# Antibody mutations against a Lentzea anti-anti-sigma factor

The target is an anti-anti-sigma factor from Lentzea, possibly a single domain of it.

Target sequence: MSRQSDGGVSVLTARAVDHDGIAVVVVSGEIDRITENSPLDEAFFAVRQSPAGLVIDLDGVTFFGSAGINMLVAVRREAASAGVPFAVVAETRLVLRPLEVSGVDALLSVHPALPDALAALRSAQPSPR

Starting antibody Fv, with heavy and light chains each numbered sequentially: VH: QVQLVQSGAEVKKPGASVKVSCKASGYDFVSYSINWMRQAPGQGLEWMGWIKPRFGSITYADKFQGRVTFTLDTSISTAYMELSRLRSDDTAVYYCARDGTWGTLASYYWGQGTLVTVSS VL: DVVMTQSPLSLPVTLGQPASISCRSSQSLLNDFGFNMLHWYLQKPGQSPQLLIYLASNRASGVPDRFSGSGSGTDFTLKISRVEAEDVGVYYCMQNLQGLITFGQGTKLEIK

Predicted complex (target, then binder):
Amino acid sequence: MSRQSDGGVSVLTARAVDHDGIAVVVVSGEIDRITENSPLDEAFFAVRQSPAGLVIDLDGVTFFGSAGINMLVAVRREAASAGVPFAVVAETRLVLRPLEVSGVDALLSVHPALPDALAALRSAQPSPR
Amino acid sequence: QVQLVQSGAEVKKPGASVKVSCKASGYDFVSYSINWMRQAPGQGLEWMGWIKPRFGSITYADKFQGRVTFTLDTSISTAYMELSRLRSDDTAVYYCARDGTWGTLASYYWGQGTLVTVSS
Amino acid sequence: DVVMTQSPLSLPVTLGQPASISCRSSQSLLNDFGFNMLHWYLQKPGQSPQLLIYLASNRASGVPDRFSGSGSGTDFTLKISRVEAEDVGVYYCMQNLQGLITFGQGTKLEIK
Repeated sequence: MSRQSDGGVSVLTARAVDHDGIAVVVVSGEIDRITENSPLDEAFFAVRQSPAGLVIDLDGVTFFGSAGINMLVAVRREAASAGVPFAVVAETRLVLRPLEVSGVDALLSVHPALPDALAALRSAQPSPR
Repeated sequence: QVQLVQSGAEVKKPGASVKVSCKASGYDFVSYSINWMRQAPGQGLEWMGWIKPRFGSITYADKFQGRVTFTLDTSISTAYMELSRLRSDDTAVYYCARDGTWGTLASYYWGQGTLVTVSS
Repeated sequence: DVVMTQSPLSLPVTLGQPASISCRSSQSLLNDFGFNMLHWYLQKPGQSPQLLIYLASNRASGVPDRFSGSGSGTDFTLKISRVEAEDVGVYYCMQNLQGLITFGQGTKLEIK
């Protein structure tokens, strides 16, 4: 019985859009060890433009595990270093469950929809350092 | 402005129940957890548990398991804590608190406190 | 159960002098991602608690820079470089590792 590798093909899109000075990285598809750098690179590039805030929107994500968690922690560190407020959009159990189990939900501002995340970033909130 | 406004002081007899409300304003209520703490007169802070509206997830501290219930009414942005089978050592100020946004995800916004007095 | 132990429990300080409060946990508060899940609160007389320091060393918004936090793992310190009259109250450390919260016993700071 021949063994087929499936680790070389994952479909993911990550695209940054502007919402009144807040950068929003919209992610669709599977986040794994092969694809994790695409949303990470988009977020890092966005942060370096000194936006008023950053959102990673995971509503279109269809696979999320340790790679996704590590990507979010890395983005959190980069945004904090740059003084950029950061929020996450996630509604599905496939994203929310790993965040809760890992305890990373205690480190992130997670919202059910993009309007909620944008409203949170527009309020007067302390910036982490 | 994020605000948490709690219900007024209560006087209860042993064996009764008390339900403390915590009305939130100035933010998207379902996006943040609510913690409940209490402080007996002259004593330190004691965590009672939390509720995460996004998951419907609830955790009660072991000491209160079986006596405390957290509920929400999202239509009026209000959290509730109900403590049953009250005893005199439940006399305390009860607090609700919401975690902070971005990097301050420890309890940041606190209600004003609700004194519950349990006496025979 | 994570036990949080503060010392001292009573801290009389001369106005303008430094103060230091220790907090020890029964187990490491460093999570798998390199964050110390340890926070400091001040409860001024007659008020609700207010967050001072989060994740061991970060000042909350509006907290003066005379407050600083340090430490990692099981041993943490809150320092006030020059105590002012408005710093009077009870200081608590708090941990939120693994979804359960415990507070230290509190340190009452007074001007002597």

All structures and binding outcomes here are computed predictions, not measurements.

## 1. Light F35D

Q: The starting antibody is the first working design. What happens when light Phe35, in CDR-L1, becomes aspartate?

A: Light F35D greatly reduces predicted binding and is not kept. The phenylalanine rests against target Val73, Arg76, Arg77 and Leu107, whereas the variant cannot be placed reliably on the target. Two arginines might seem to invite an acid, but this patch probably needs a broad nonpolar surface, which can also cover their long carbon stems.

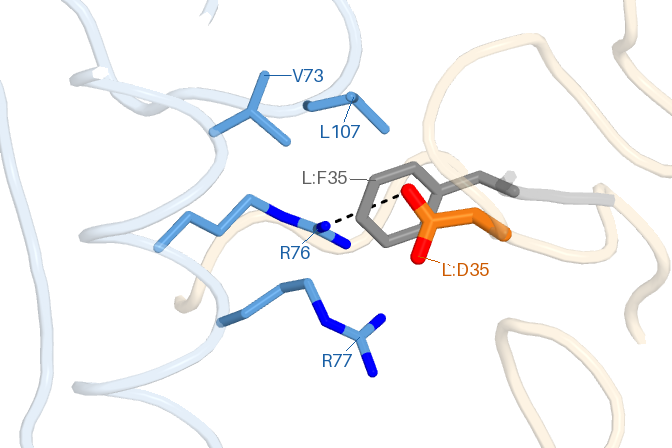
Light F35D, with the old side chain in gray, the new one in orange, and target Val73, Arg76, Arg77 and Leu107 in blue. Here and below, any dashes link polar atoms that lie close in one sampled model; the text counts only contacts that most of the models share.

## 2. Heavy F55Y

Q: What does adding a hydroxyl to heavy Phe55, in CDR-H2, do?

A: With heavy F55Y, the antibody is predicted to bind far more weakly, so phenylalanine stays. Its ring lies against target Leu96 and Glu100, and no dependable complex emerges with tyrosine. The hydroxyl may crowd the site or be buried without a hydrogen-bond partner.

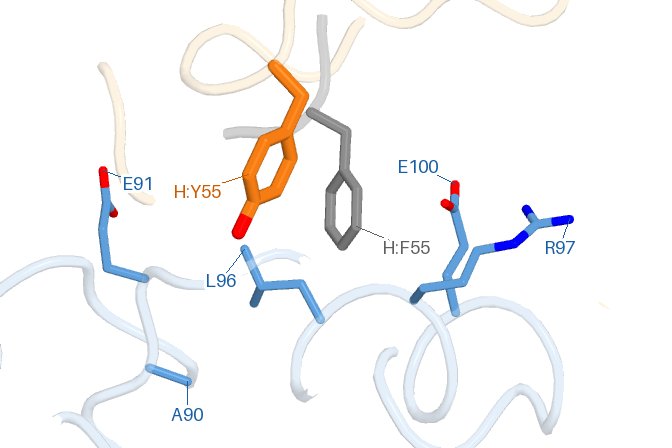
Heavy F55Y laid onto the earlier design's pose, with target Leu96, Arg97 and Glu100.

## 3. Heavy R54K

Q: How does lysine compare with arginine at heavy position 54, in CDR-H2?

A: Heavy R54K ranks far worse and is dropped. The arginine forms a salt bridge with target Glu91, hydrogen-bonds to the backbone of target Ala90 and touches target Pro112. With lysine, the binding geometry is uncertain. Positive charge alone is apparently not enough, and the shape of the side chain may matter more.

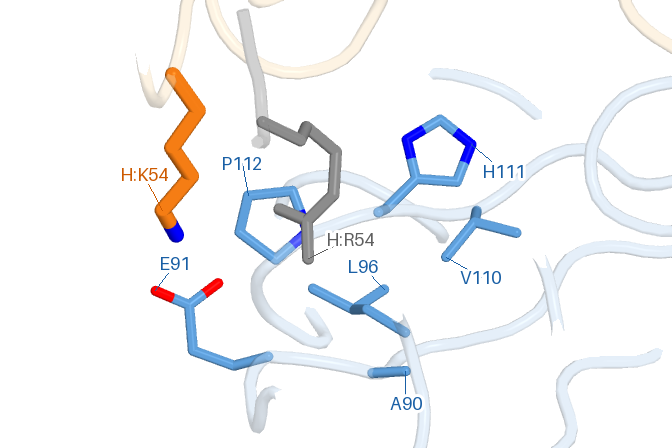
Heavy R54K superimposed on the earlier design's pose, near target Ala90, Glu91 and Pro112.

## 4. Heavy T101L

Q: What follows when heavy Thr101, in CDR-H3, becomes leucine?

A: Predicted affinity falls sharply with heavy T101L, and the working design stays as it is. Threonine hydrogen-bonds to target Gln125, while the variant has no trustworthy placement. Leucine's side chain cannot make that bond, but its extra length could just as well be the difficulty.

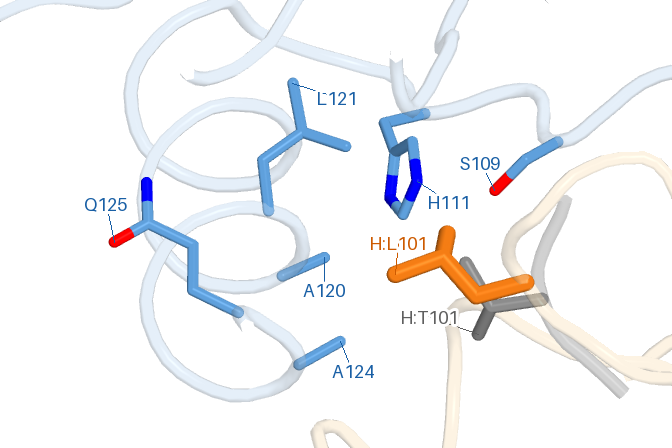
Heavy T101L among target His111, Leu121, Ala124 and Gln125.

## 5. Heavy W102N + light F33P

Q: What is the joint effect of asparagine at heavy position 102, in CDR-H3, and proline at light position 33, in CDR-L1?

A: Predicted binding is far weaker for heavy W102N + light F33P, and neither is retained. Heavy Trp102 covers target Pro85, Phe86, Ser127 and Pro128. Light Phe33 meets target Ile69, Val73, Ser102 and Val104, and its backbone hydrogen-bonds to target Arg77. The double mutant has no well-defined bound position. Losing aromatic surface is a likely cause, though this step cannot separate the two mutations.

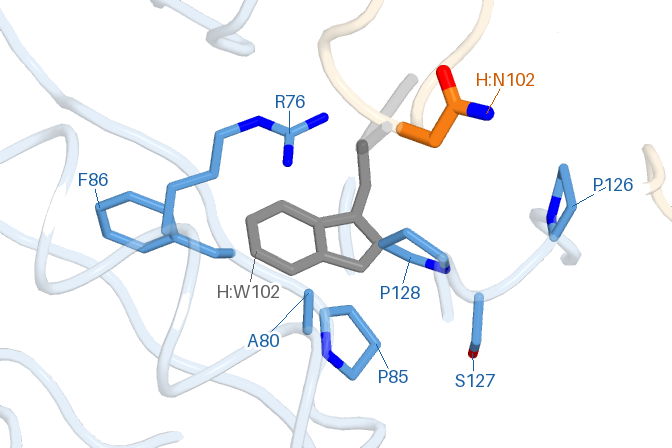
Heavy W102N laid onto the earlier design's pose, with target Pro85, Phe86, Ser127 and Pro128.

## 6. Heavy W102D

Q: What if heavy Trp102 alone changes, this time to aspartate?

A: Heavy W102D ranks far worse, so tryptophan remains. Without its large ring against target Pro85, Phe86, Ser127 and Pro128, no convincing complex is predicted. A small charged group is probably a poor match for this mostly nonpolar surface, since it covers little and is costly to remove from water.

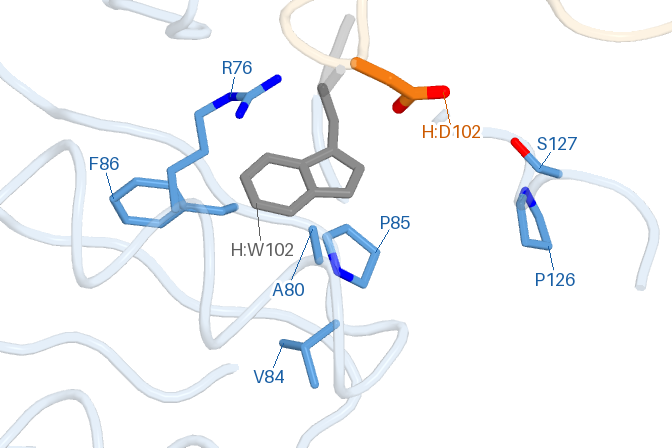
Heavy W102D beside target Arg76, Pro85, Phe86 and Ser127.

## 7. Heavy V30G

Q: How does the design respond when heavy Val30, in CDR-H1, becomes glycine?

A: Predicted binding is greatly reduced by heavy V30G, which is set aside. The valine has no consistent contact with the target, yet the variant cannot be positioned with confidence. Contacts do not explain this result. Glycine may loosen a loop that valine helps to shape.

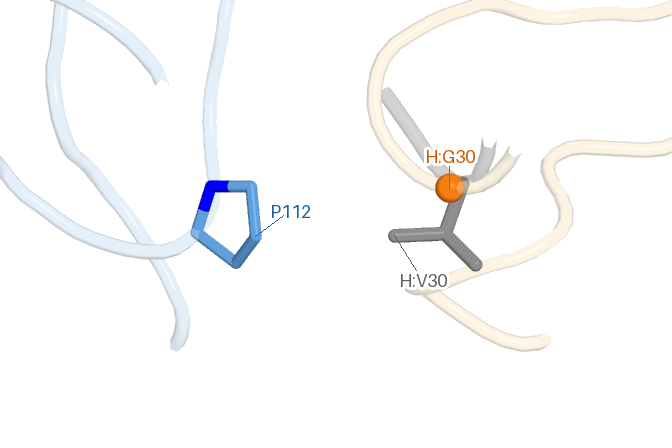
Heavy V30G shown with target Pro112.

## 8. Light L55D

Q: What does aspartate do in place of light Leu55, in CDR-L2?

A: The light L55D variant is predicted to bind much more weakly and is discarded. Leucine makes a hydrophobic contact with target Leu107, and with aspartate the bound arrangement is unclear. Putting a charge against that nonpolar side chain is probably unfavorable.

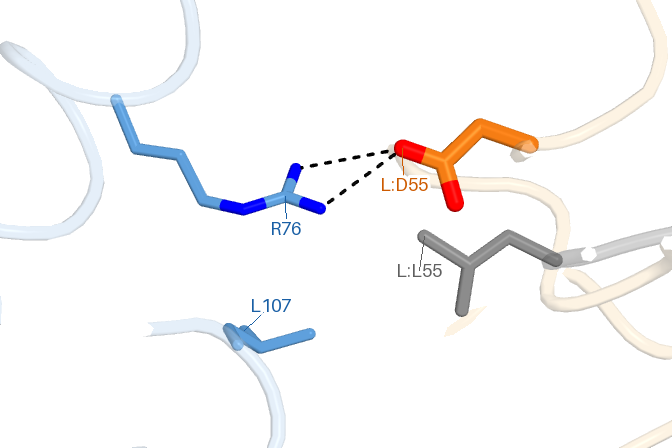
Light L55D near target Arg76 and Leu107.

## 9. Heavy L105P

Q: What happens when heavy Leu105, in CDR-H3, becomes proline?

A: Heavy L105P improves predicted binding and enters the working design. Leucine touches target Ala106, Leu107 and Leu108, while proline keeps only Ala106 and Leu107. The contacts therefore do not account for the gain. Proline restricts the backbone and may hold the loop in a shape suited to binding.

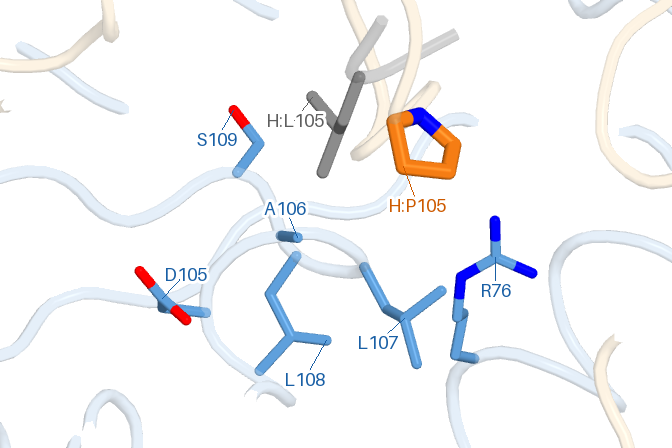
Heavy L105P alongside target Ala106, Leu107 and Leu108.

## 10. Heavy R54F + P105S

Q: How does the working design fare with phenylalanine at heavy position 54 and serine at heavy position 105?

A: Heavy R54F + P105S ranks worse, so heavy Arg54 and Pro105 stay. Phenylalanine gives up the arginine's salt bridge and hydrogen bond, and lies against target Ala90, Glu91, Leu96, Val110, His111 and Pro112. Serine still touches target Ala106 and adds a backbone-to-backbone hydrogen bond with it, but loses target Leu107.

Elsewhere, heavy Ser31 gains contact with target His111, and light Met37 and Leu55 with target Leu107. Added contacts do not guarantee a better prediction. The cost could come from the bulky ring, a more flexible loop, or both.

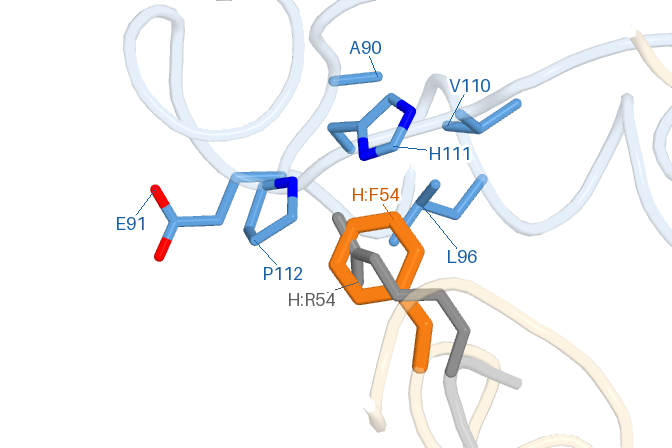
Heavy R54F with target Ala90, Glu91, Leu96, Val110, His111 and Pro112.

## 11. Heavy R54L

Q: What is the effect of changing only heavy Arg54, to leucine?

A: Predicted affinity rises with heavy R54L, which joins heavy L105P in the working design. Leucine loses the polar bonds to target Ala90 and Glu91, keeps contact with target Leu96 and Pro112, and adds target Val110 and His111. Heavy Lys52 also gains a salt bridge with target Glu100, heavy Ser31 meets target His111, and light Leu55 meets target Leu107.

Taken with the lysine result, this suggests that a compact hydrophobic fit matters more here than charge. Phenylalanine may be too large, but it is never tested alone.

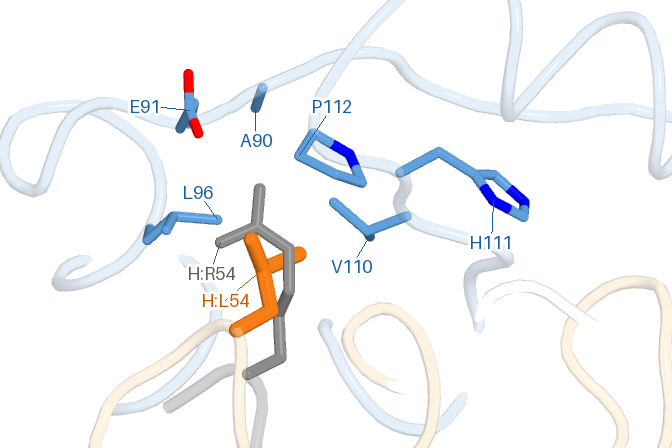
Heavy R54L among target Glu91, Leu96, Val110, His111 and Pro112.

## 12. Heavy S57K

Q: What happens when heavy Ser57, in CDR-H2, becomes lysine?

A: Heavy S57K makes predicted binding far weaker and is not carried forward. Serine hydrogen-bonds to target Glu100, and although lysine could in principle pair with that acid, the variant yields no reliable binding mode. Lysine may be too long, or may be repelled by heavy Lys52, which already engages the same glutamate.

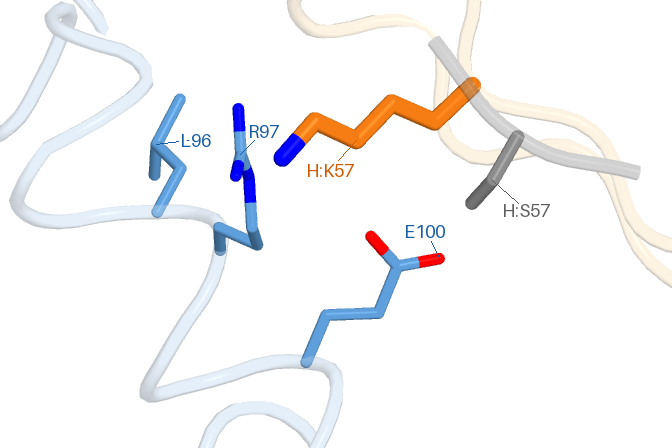
Heavy S57K near target Leu96, Arg97 and Glu100.

## 13. Light L55I

Q: How does isoleucine compare with leucine at light position 55?

A: Predicted binding is essentially unchanged by light L55I, and the working design keeps leucine. Leucine sits against target Leu107, whereas isoleucine only grazes target Arg76 and Leu107. A hydrogen bond from the backbone of heavy Phe55 to target Arg93 also disappears. Compared with aspartate, this suggests that nonpolar character matters more at this position than exact packing.

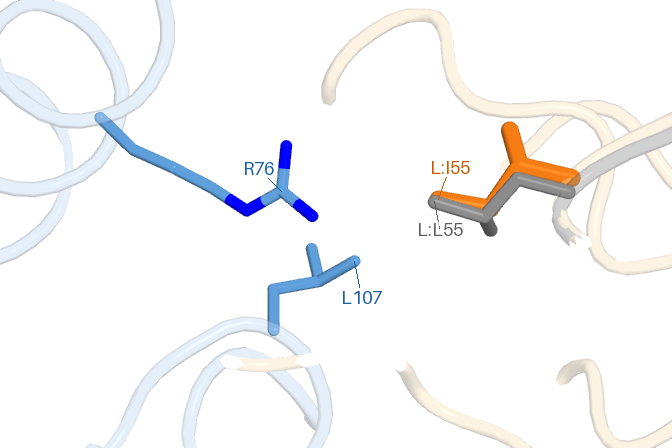
Light L55I beside target Arg76 and Leu107.

## 14. Heavy T101P + light R59Y

Q: What results from proline at heavy position 101 together with tyrosine at light position 59, in CDR-L2?

A: With heavy T101P + light R59Y, the antibody is predicted to bind more tightly, and both mutations are kept. Heavy Thr101 by now only brushes target Ala124, while proline rests against target Gln125 and Pro126. Light Arg59 has no lasting target contact, while tyrosine lies against target Arg129 and hydrogen-bonds to it through its own backbone.

Heavy Arg98 gains a hydrogen bond to target Gln125 and heavy Tyr108 gains contact with target Pro126, although heavy Trp102 loses target Ala124. The pair seems to hold the target's C-terminal stretch better, but neither mutation can be credited alone.

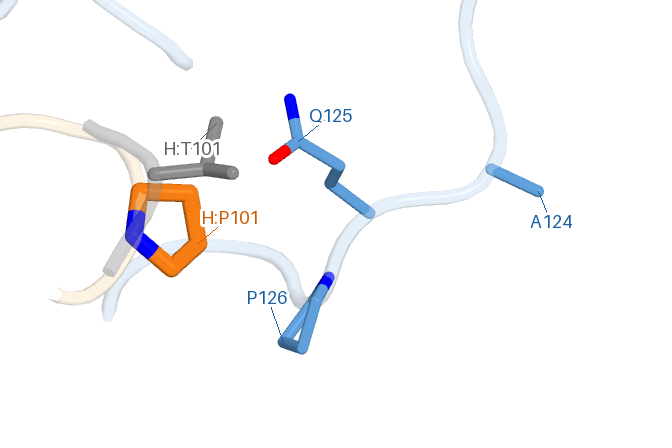
Heavy T101P with target Ala124, Gln125 and Pro126.

## The resulting design

The best design carries heavy R54L + T101P + L105P and light R59Y. It ranks far better than the start, and its interface is predicted with confidence.

Final sequence: VH: QVQLVQSGAEVKKPGASVKVSCKASGYDFVSYSINWMRQAPGQGLEWMGWIKPLFGSITYADKFQGRVTFTLDTSISTAYMELSRLRSDDTAVYYCARDGPWGTPASYYWGQGTLVTVSS VL: DVVMTQSPLSLPVTLGQPASISCRSSQSLLNDFGFNMLHWYLQKPGQSPQLLIYLASNYASGVPDRFSGSGSGTDFTLKISRVEAEDVGVYYCMQNLQGLITFGQGTKLEIK

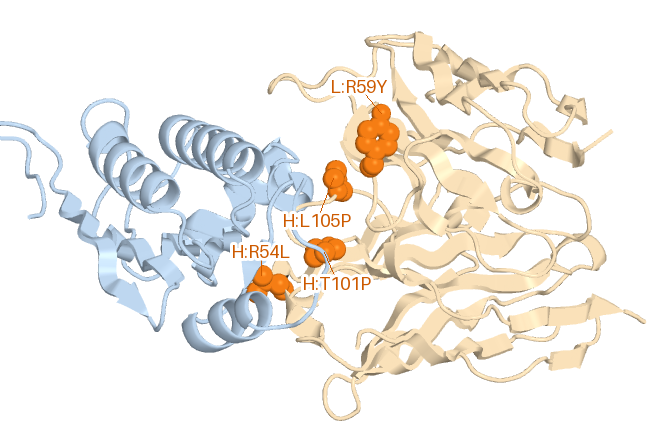
The whole final complex, with the target in pale blue, the antibody in pale orange, and side chains that differ from the start as orange spheres.

## What this target wants from a binder

The predictions favor aromatic rings on the target's nonpolar patches. Light Phe33 and Phe35 cover the helical surface around target Val73, heavy Phe55 lies on target Leu96, and heavy Trp102 spans target Pro85 and Pro128. Medium-sized aliphatic side chains suit heavy position 54, beside target Val110 and Pro112, and light position 55, beside target Leu107.

Among the polar contacts, the best design keeps a small hydrogen-bonding serine at heavy position 57 for target Glu100, and heavy Lys52 for target Glu100 and Asp105. Proline is favored at heavy position 105, as is the pairing of heavy Pro101 and light Tyr59 along target Gln125 to Arg129.

The predictions argue against putting aspartate in place of hydrophobic contacts, lysine at heavy position 54 or 57, leucine at heavy position 101, and glycine at heavy position 30. Even a small change deserves caution, since one extra hydroxyl on heavy Phe55 greatly reduces predicted binding.